# Side-chain swaps in a nanobody against a Rhizobium tetratricopeptide repeat protein

The site on this Rhizobium tetratricopeptide repeat protein mixes acidic side chains with aromatic and aliphatic ones, spread over helices and loops. A binder must cover the nonpolar surface while supplying partners for carboxylates that would otherwise be solvated by water.

Target sequence: MPEPRRKWDAAIWLHASIGDAQREDGDLIGALESFQQAAASSDGYANSFVQLGIGTCLYDLGRQEESTDPLLRAYMGEGEEIFEESNPEYLDHLRERKLIG

Starting nanobody: QVQLVESGGGLVQAGDSLRLSCAASGRTGSLRSVAWFRQAPGKEREFVAAILWRRGRTYYADSVRGRFTISKDNAKNTVNLRMNSLKSEDTAIYYCAARGGLFTIFTDEEGFYRYWGQGTQVTVSS

This is the structural model for those sequences.
Amino acid sequence: MPEPRRKWDAAIWLHASIGDAQREDGDLIGALESFQQAAASSDGYANSFVQLGIGTCLYDLGRQEESTDPLLRAYMGEGEEIFEESNPEYLDHLRERKLIG
Amino acid sequence: QVQLVESGGGLVQAGDSLRLSCAASGRTGSLRSVAWFRQAPGKEREFVAAILWRRGRTYYADSVRGRFTISKDNAKNTVNLRMNSLKSEDTAIYYCAARGGLFTIFTDEEGFYRYWGQGTQVTVSS
């Protein structure tokens, strides 16, 4: 099953959509800030896609140690498939640290 | 940076099949998914189908599942929508859209699609 159609809290959706667009434009610092705002909104911290946004931005910014927890949270919430279409280095990072299989 | 051109629309009878094509050009290496949306007269634009650019996983709206098939021709950088068993309620302008965003959950959310074609009309008569 692809990702289920669901309604995110409006604040999470707004900040995550801005972050996704900023990341698409190459503005990783702005994207990270937007995803962190999403994580701070309602139950956004528990949202695996918000965590993926934080983790991938941190990783790409060269802050790989900091990226570990958000990438792992994304994996624990949605499994390997949340990383589909993404840079394979993100999963490799978790595997190298022996946090996943 | 990405241009999308739809083709294949037309007038057909209920029960017929039709194939739409979406040709992508420009910086297509950054794409994550391509989707079809449609807008019937007097209605909001709605998601039809999407395909992930690299892996090819597909998604369908419930109203078209089993009747429509989305596929990608990597050699031609085109995405096709084969529409079988067409009904009058399938009448709409069909838009191809593409996005480079990270999240696969947004494959059915038009607000996350940055690149859009001009649309192709599909009319299904009884």

Residues are numbered sequentially along each chain, not by an antibody scheme, and belong to the binder unless marked as the target's. All structures and binding outcomes here are computed rather than measured. Each candidate is compared with the working design, the best so far, which is initially the starting nanobody.

## 1. R55E and F103W

For the R55E/F103W variant, predicted binding deteriorates. In the working design, R55 of CDR2 lies against target E84, and F103 of CDR3 occupies a pocket lined by target D20, F35, F49, L52 and G53. Charge repulsion and crowding by the larger ring are plausible causes, but the candidate cannot be placed reliably. Neither swap is kept.

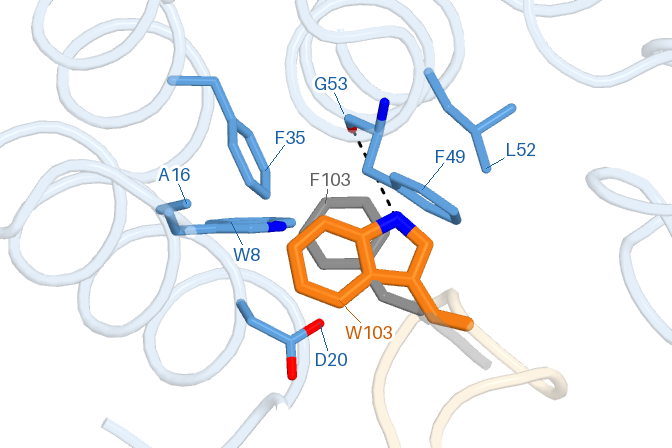
F103W near target D20, F35 and F49, with the old side chain gray, the new one orange and target residues blue. Only one of the repeated predictions is pictured each time, with dashes for its possible hydrogen bonds; the text goes by what most predictions agree on, which may be fewer bonds.

## 2. L102S and I105V

The L102S/I105V variant is predicted to bind less well and is set aside. Within CDR3, L102 contacts target L52, T56 and S86, while I105 meets target R6, W8 and F49. Both swaps shorten nonpolar side chains and may reduce burial, although the new geometry is uncertain.

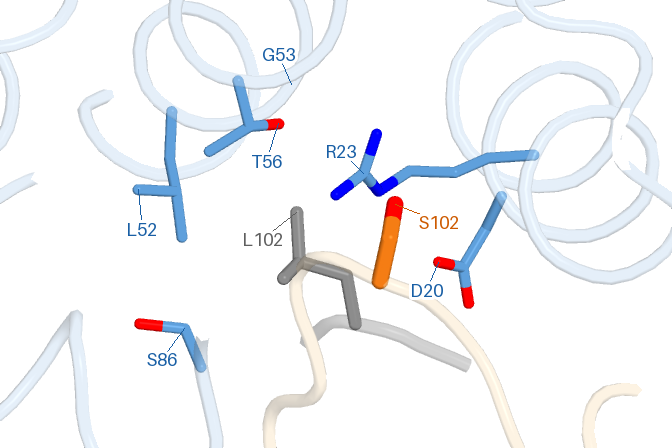
L102S, superimposed on the earlier design's pose, near target L52, T56 and S86.

## 3. R57Y and Y59K

In brief, the prediction for R57Y with Y59K is far worse, and both CDR2 swaps are dropped. R57 forms salt bridges with target E81 and E84, which neutral tyrosine cannot reproduce, and Y59 rests on target P2. Either loss could matter; no dependable model of the complex emerges.

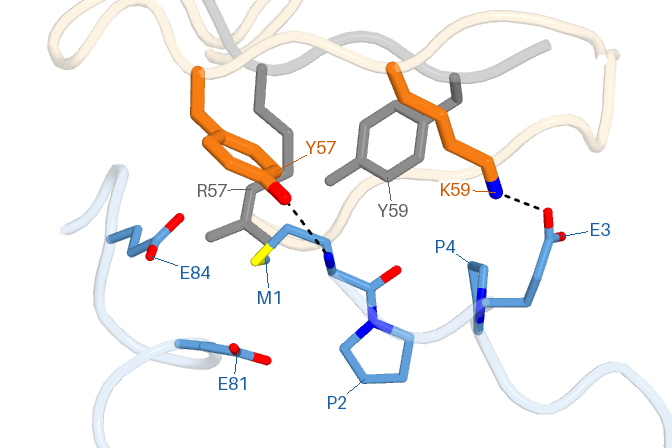
R57Y and Y59K with target P2, E81 and E84.

## 4. G100N and E109S

The modelled grip of the G100N/E109S variant loosens, so the working design stands. In CDR3, the G100 backbone hydrogen-bonds to target E24, whereas E109 has no persistent target partner. The candidate's placement is too uncertain for contacts to explain the decline.

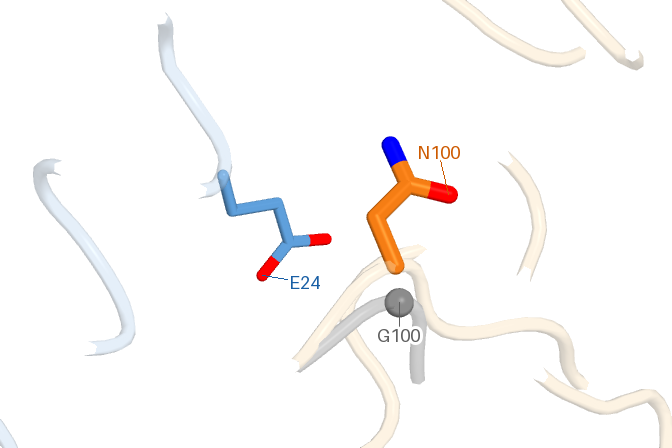
G100N beside target E24.

## 5. R55S and F103M

For the R55S/F103M variant, predicted binding improves. S55 keeps the backbone hydrogen bond to target E85 and adds hydrogen bonds to target E84 and E85, as suits a small hydroxyl beside carboxylates. M103 retains packing against target D20, F35 and F49, gives up target L52 and G53, and gains a backbone hydrogen bond to target D20. Nearby, F106 moves from target W8 to target W13, A16 and S17. Either swap may be responsible, and both enter the working design.

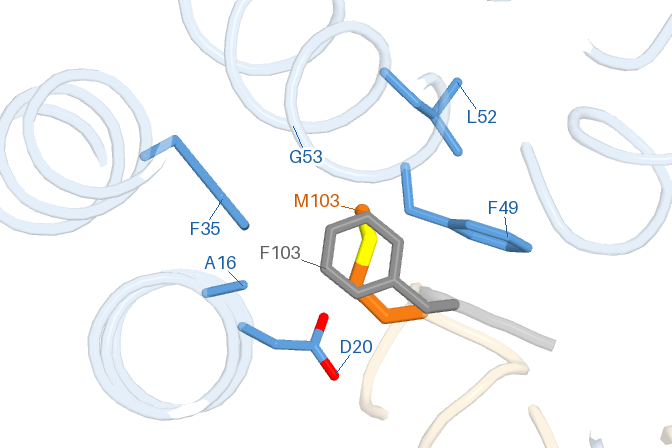
F103M among target D20, F35, F49 and L52.

## 6. G100R and E109R

The G100R/E109R variant is expected to bind about as well as the working design and is not adopted. R100 preserves the backbone bond to target E24 and adds packing there. Position 109 exchanges a salt bridge with target R5, present in the working design, for contact with target W13. Hydrogen bonds from S55 to target E84 and from G101 to target E24 disappear, so gains and losses may cancel.

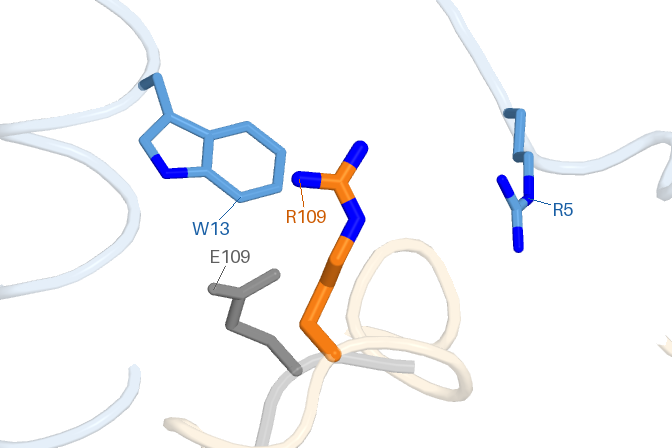
E109R with target R5 and W13.

## 7. M103L and F112L

Put simply, the computed outcome of M103L with F112L is far better. L103 keeps methionine's contacts and also reaches target L52, suggesting that a compact, less flexible hydrophobic side chain suits the pocket. In the same loop, L112 still touches target S17 but leaves target W13, while F106 regains target W8. Their separate contributions are unresolved, and both swaps are carried forward.

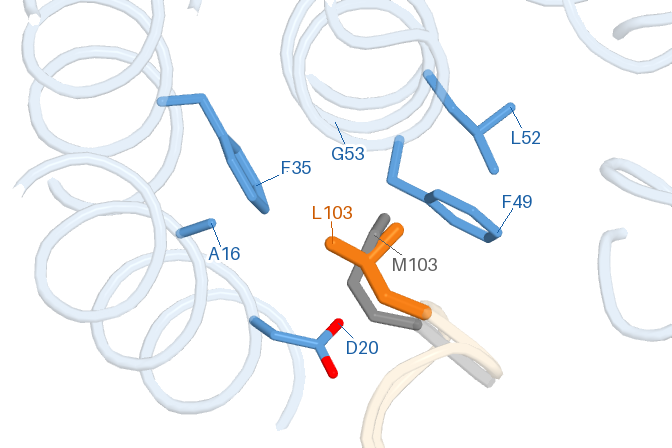
M103L among target D20, F35, F49 and L52.

## 8. G101R and R114L

The predicted grip of the G101R/R114L variant loosens sharply, and both CDR3 swaps are discarded. The G101 backbone bonds to target E24. R114 lies along that glutamate, pairs with target D25 and hydrogen-bonds to the backbone of target A21. Leucine cannot supply these polar interactions, and arginine may not fit at 101, but no reliable pose is available to check either idea.

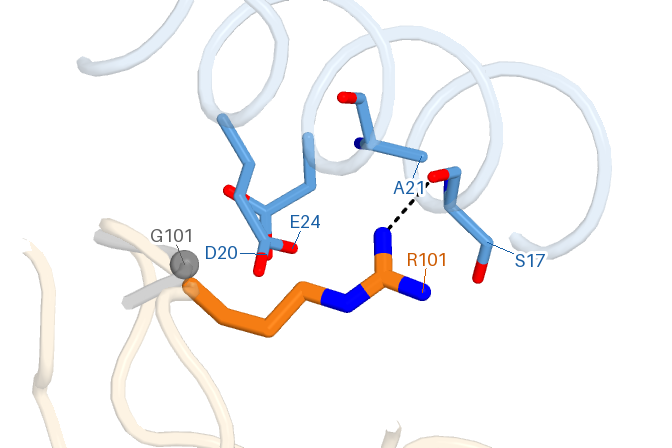
G101R near target S17, D20, A21 and E24.

## 9. R99N and F106L

For the R99N/F106L variant, computed binding deteriorates greatly. In CDR3, the R99 salt bridge to target D20 gives way to a glancing contact with target E24. L106 keeps target W8 and W13 and reaches target F49, but loses target A16, S17 and D20. Several CDR2 contacts also vanish. Lost charge pairing and reduced helix coverage may both contribute, and neither swap is retained.

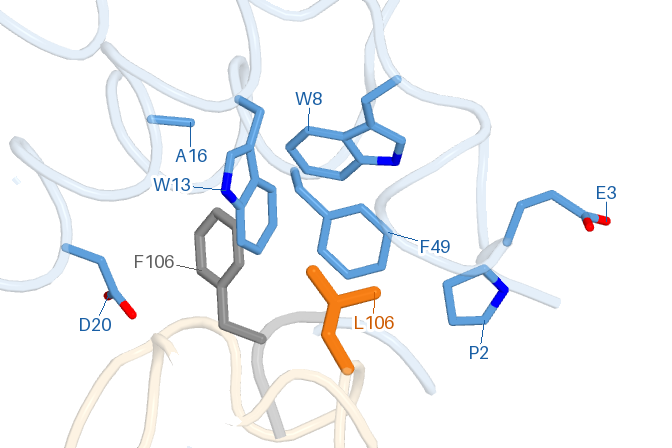
F106L with target W8, W13, A16 and F49.

## 10. R99Q and D108E

The R99Q/D108E variant is predicted to bind much more weakly and is rejected. Two CDR3 salt bridges are lost, from R99 to target D20 and from D108 to target R6. Q99 only grazes target E24, E108 only grazes target P2, and the nanobody shifts on the target. Both neutral amides at 99 thus accompany large declines, hinting that the positive charge matters, though neither is tested alone.

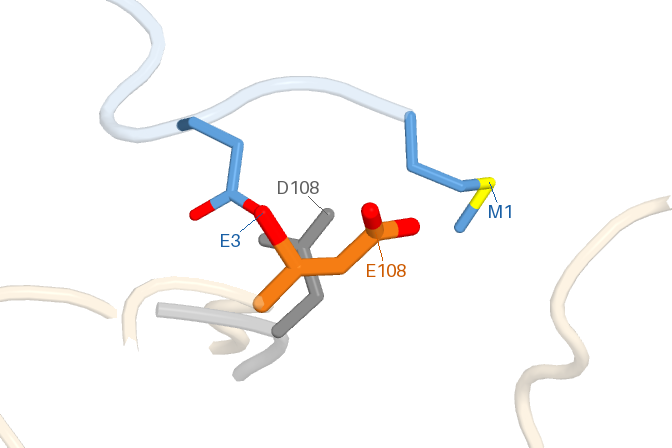
D108E near target M1 and E3, with the old binder superimposed on the new pose.

## 11. L102Y and E109D

In short, L102Y with E109D is modelled as far worse, leaving the working design unchanged. Y102 keeps the backbone bond to target D20 and packing against target R23, T56 and S86, but loses target E85. E109 now lies against target W13, which the shorter D109 scarcely reaches. Despite some gains elsewhere, L52, S55 and R57 each lose a contact with target E84, perhaps because the bulkier ring disturbs the neighbouring interface.

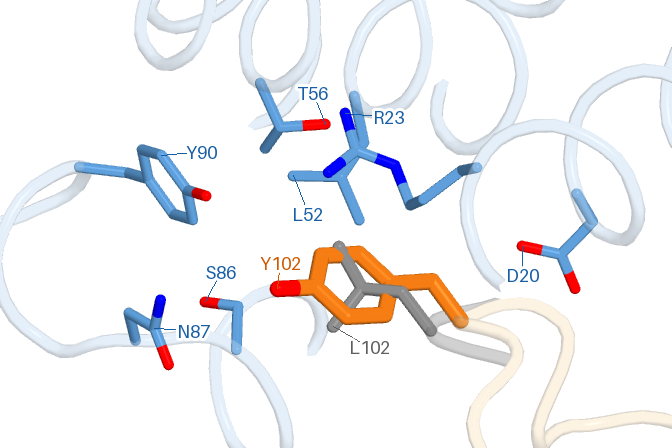
L102Y among target D20, R23, T56 and S86.

## 12. R57I and L103I

The computed grip of the R57I/L103I variant weakens markedly, and neither swap is kept. I57 forfeits the salt bridges to target E81 and E84 and only brushes the latter. I103, which branches closer to the backbone than leucine, no longer reaches target L52. Together with candidate 3, this suggests a need for positive charge at 57, although poorer pocket filling may add to the loss.

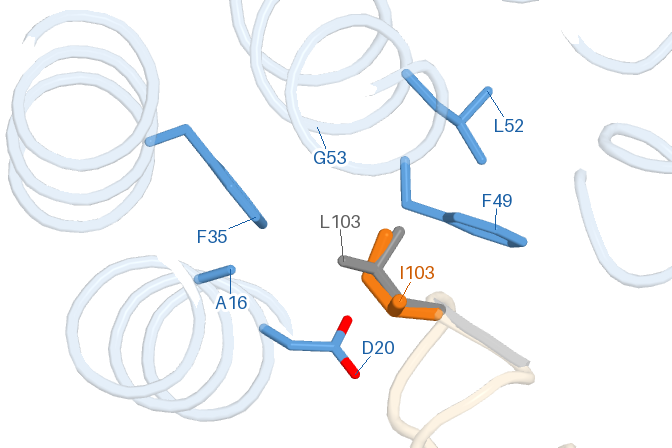
L103I with target F35, F49 and L52.

## 13. T107V and D108G

For the T107V/D108G variant, binding is expected to improve, and both CDR3 swaps join the working design. Position 107 has no lasting target contact before or after, and G108 gives up the salt bridge to target R6 without replacing it. The contacts do not explain the gain. One possibility is that glycine lets the loop adopt a less strained conformation.

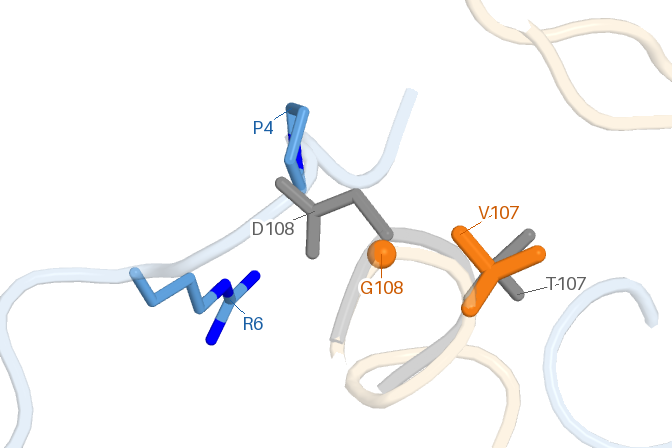
T107V and D108G near target P4 and R6.

## 14. L52R and L103F

The L52R/L103F variant is predicted to bind far less well and is dropped. In CDR2, L52 lies across target E84 and E85, whereas R52 touches only the latter and forms no salt bridge. F103 keeps leucine's contacts and adds target G53, but S55, R57 and L102 each lose an interaction. The larger side chains may unsettle their neighbours; placing arginine near acids does not ensure charge pairing.

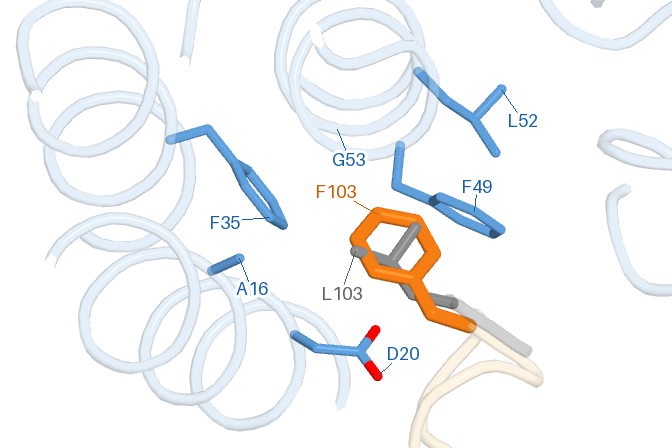
L103F among target F35, F49, L52 and G53.

## 15. L52Y and Y59K

In a word, the prediction for L52Y with Y59K is worse. Like arginine before it, Y52 keeps target E85 but loses target E84. K59 does not maintain tyrosine's contact with target P2, and L102 parts from target E85. Reduced packing plausibly accounts for the decline, and the working design stands.

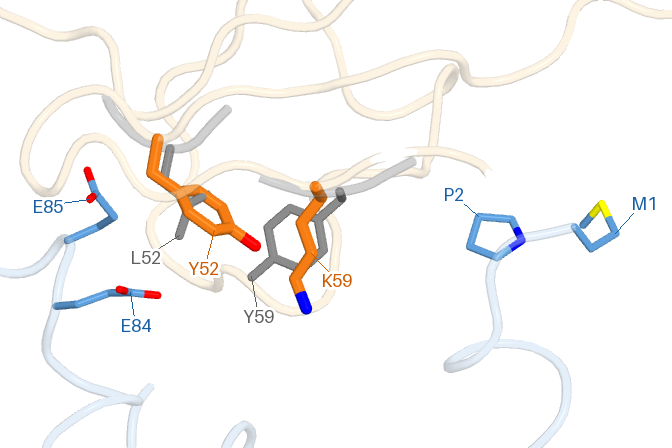
L52Y and Y59K with target P2, E84 and E85.

## 16. G100K and L102Q

The modelled grip of the G100K/L102Q variant loosens, so neither swap is adopted. K100 keeps the backbone bond to target E24 and adds packing, while G101 loses its bond to that residue, as in candidate 6. Q102 gains hydrogen bonds to target T56 and S86 but sheds packing against target R23, E85 and S86. The new bonds may not repay the cost of desolvating an amide and losing leucine's nonpolar surface.

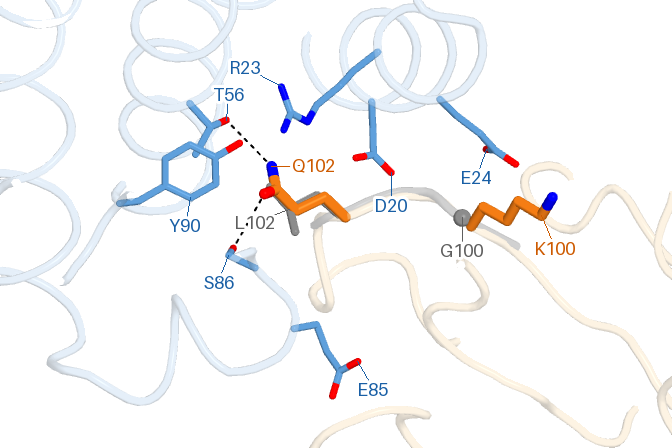
G100K and L102Q with target R23, E24, T56 and S86.

## The final design and what the target favors

The best design overall is candidate 13, which carries R55S, F103L, T107V, D108G and F112L. It is predicted to bind far better than the starting nanobody, with a confidently modelled interface.

Final sequence: QVQLVESGGGLVQAGDSLRLSCAASGRTGSLRSVAWFRQAPGKEREFVAAILWRSGRTYYADSVRGRFTISKDNAKNTVNLRMNSLKSEDTAIYYCAARGGLLTIFVGEEGLYRYWGQGTQVTVSS

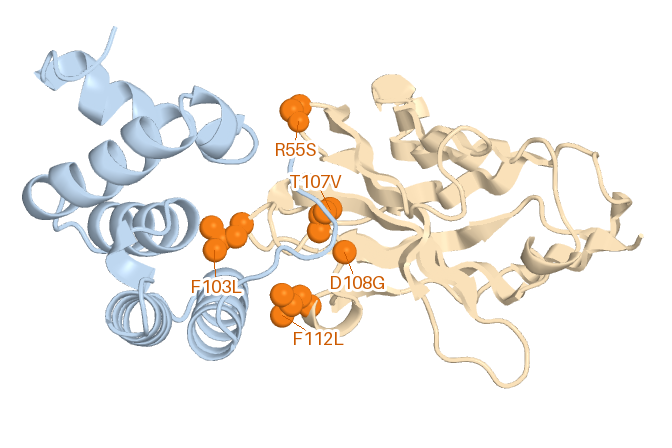
The final complex, with the target pale blue, the binder pale orange and side chains that differ from the start shown as orange spheres.

Because the swaps come in pairs, preferences at single positions remain inferences. The predictions favor arginines where they pair with target acids: R57 with E81 and E84, R99 with D20, and R114 with D25. At 55 they favor a small hydrogen-bonding serine beside target E84 and E85.

For packing, they favor leucine at 103 in the pocket around target F35 and F49, leucine at 102 against target T56 and S86, and leucine at 52 across target E84 and E85. I105 and F106 between them cover target W8, W13 and F49, with L112 alongside on target S17. V107 and G108 are favored together despite making no steady target contact.

The predictions disfavor candidates that neutralize the paired arginines, enlarge position 52, put polar or aromatic residues at 102, or place aromatic rings or isoleucine at 103. Adding positive charge at 100 and 109 brings no predicted benefit.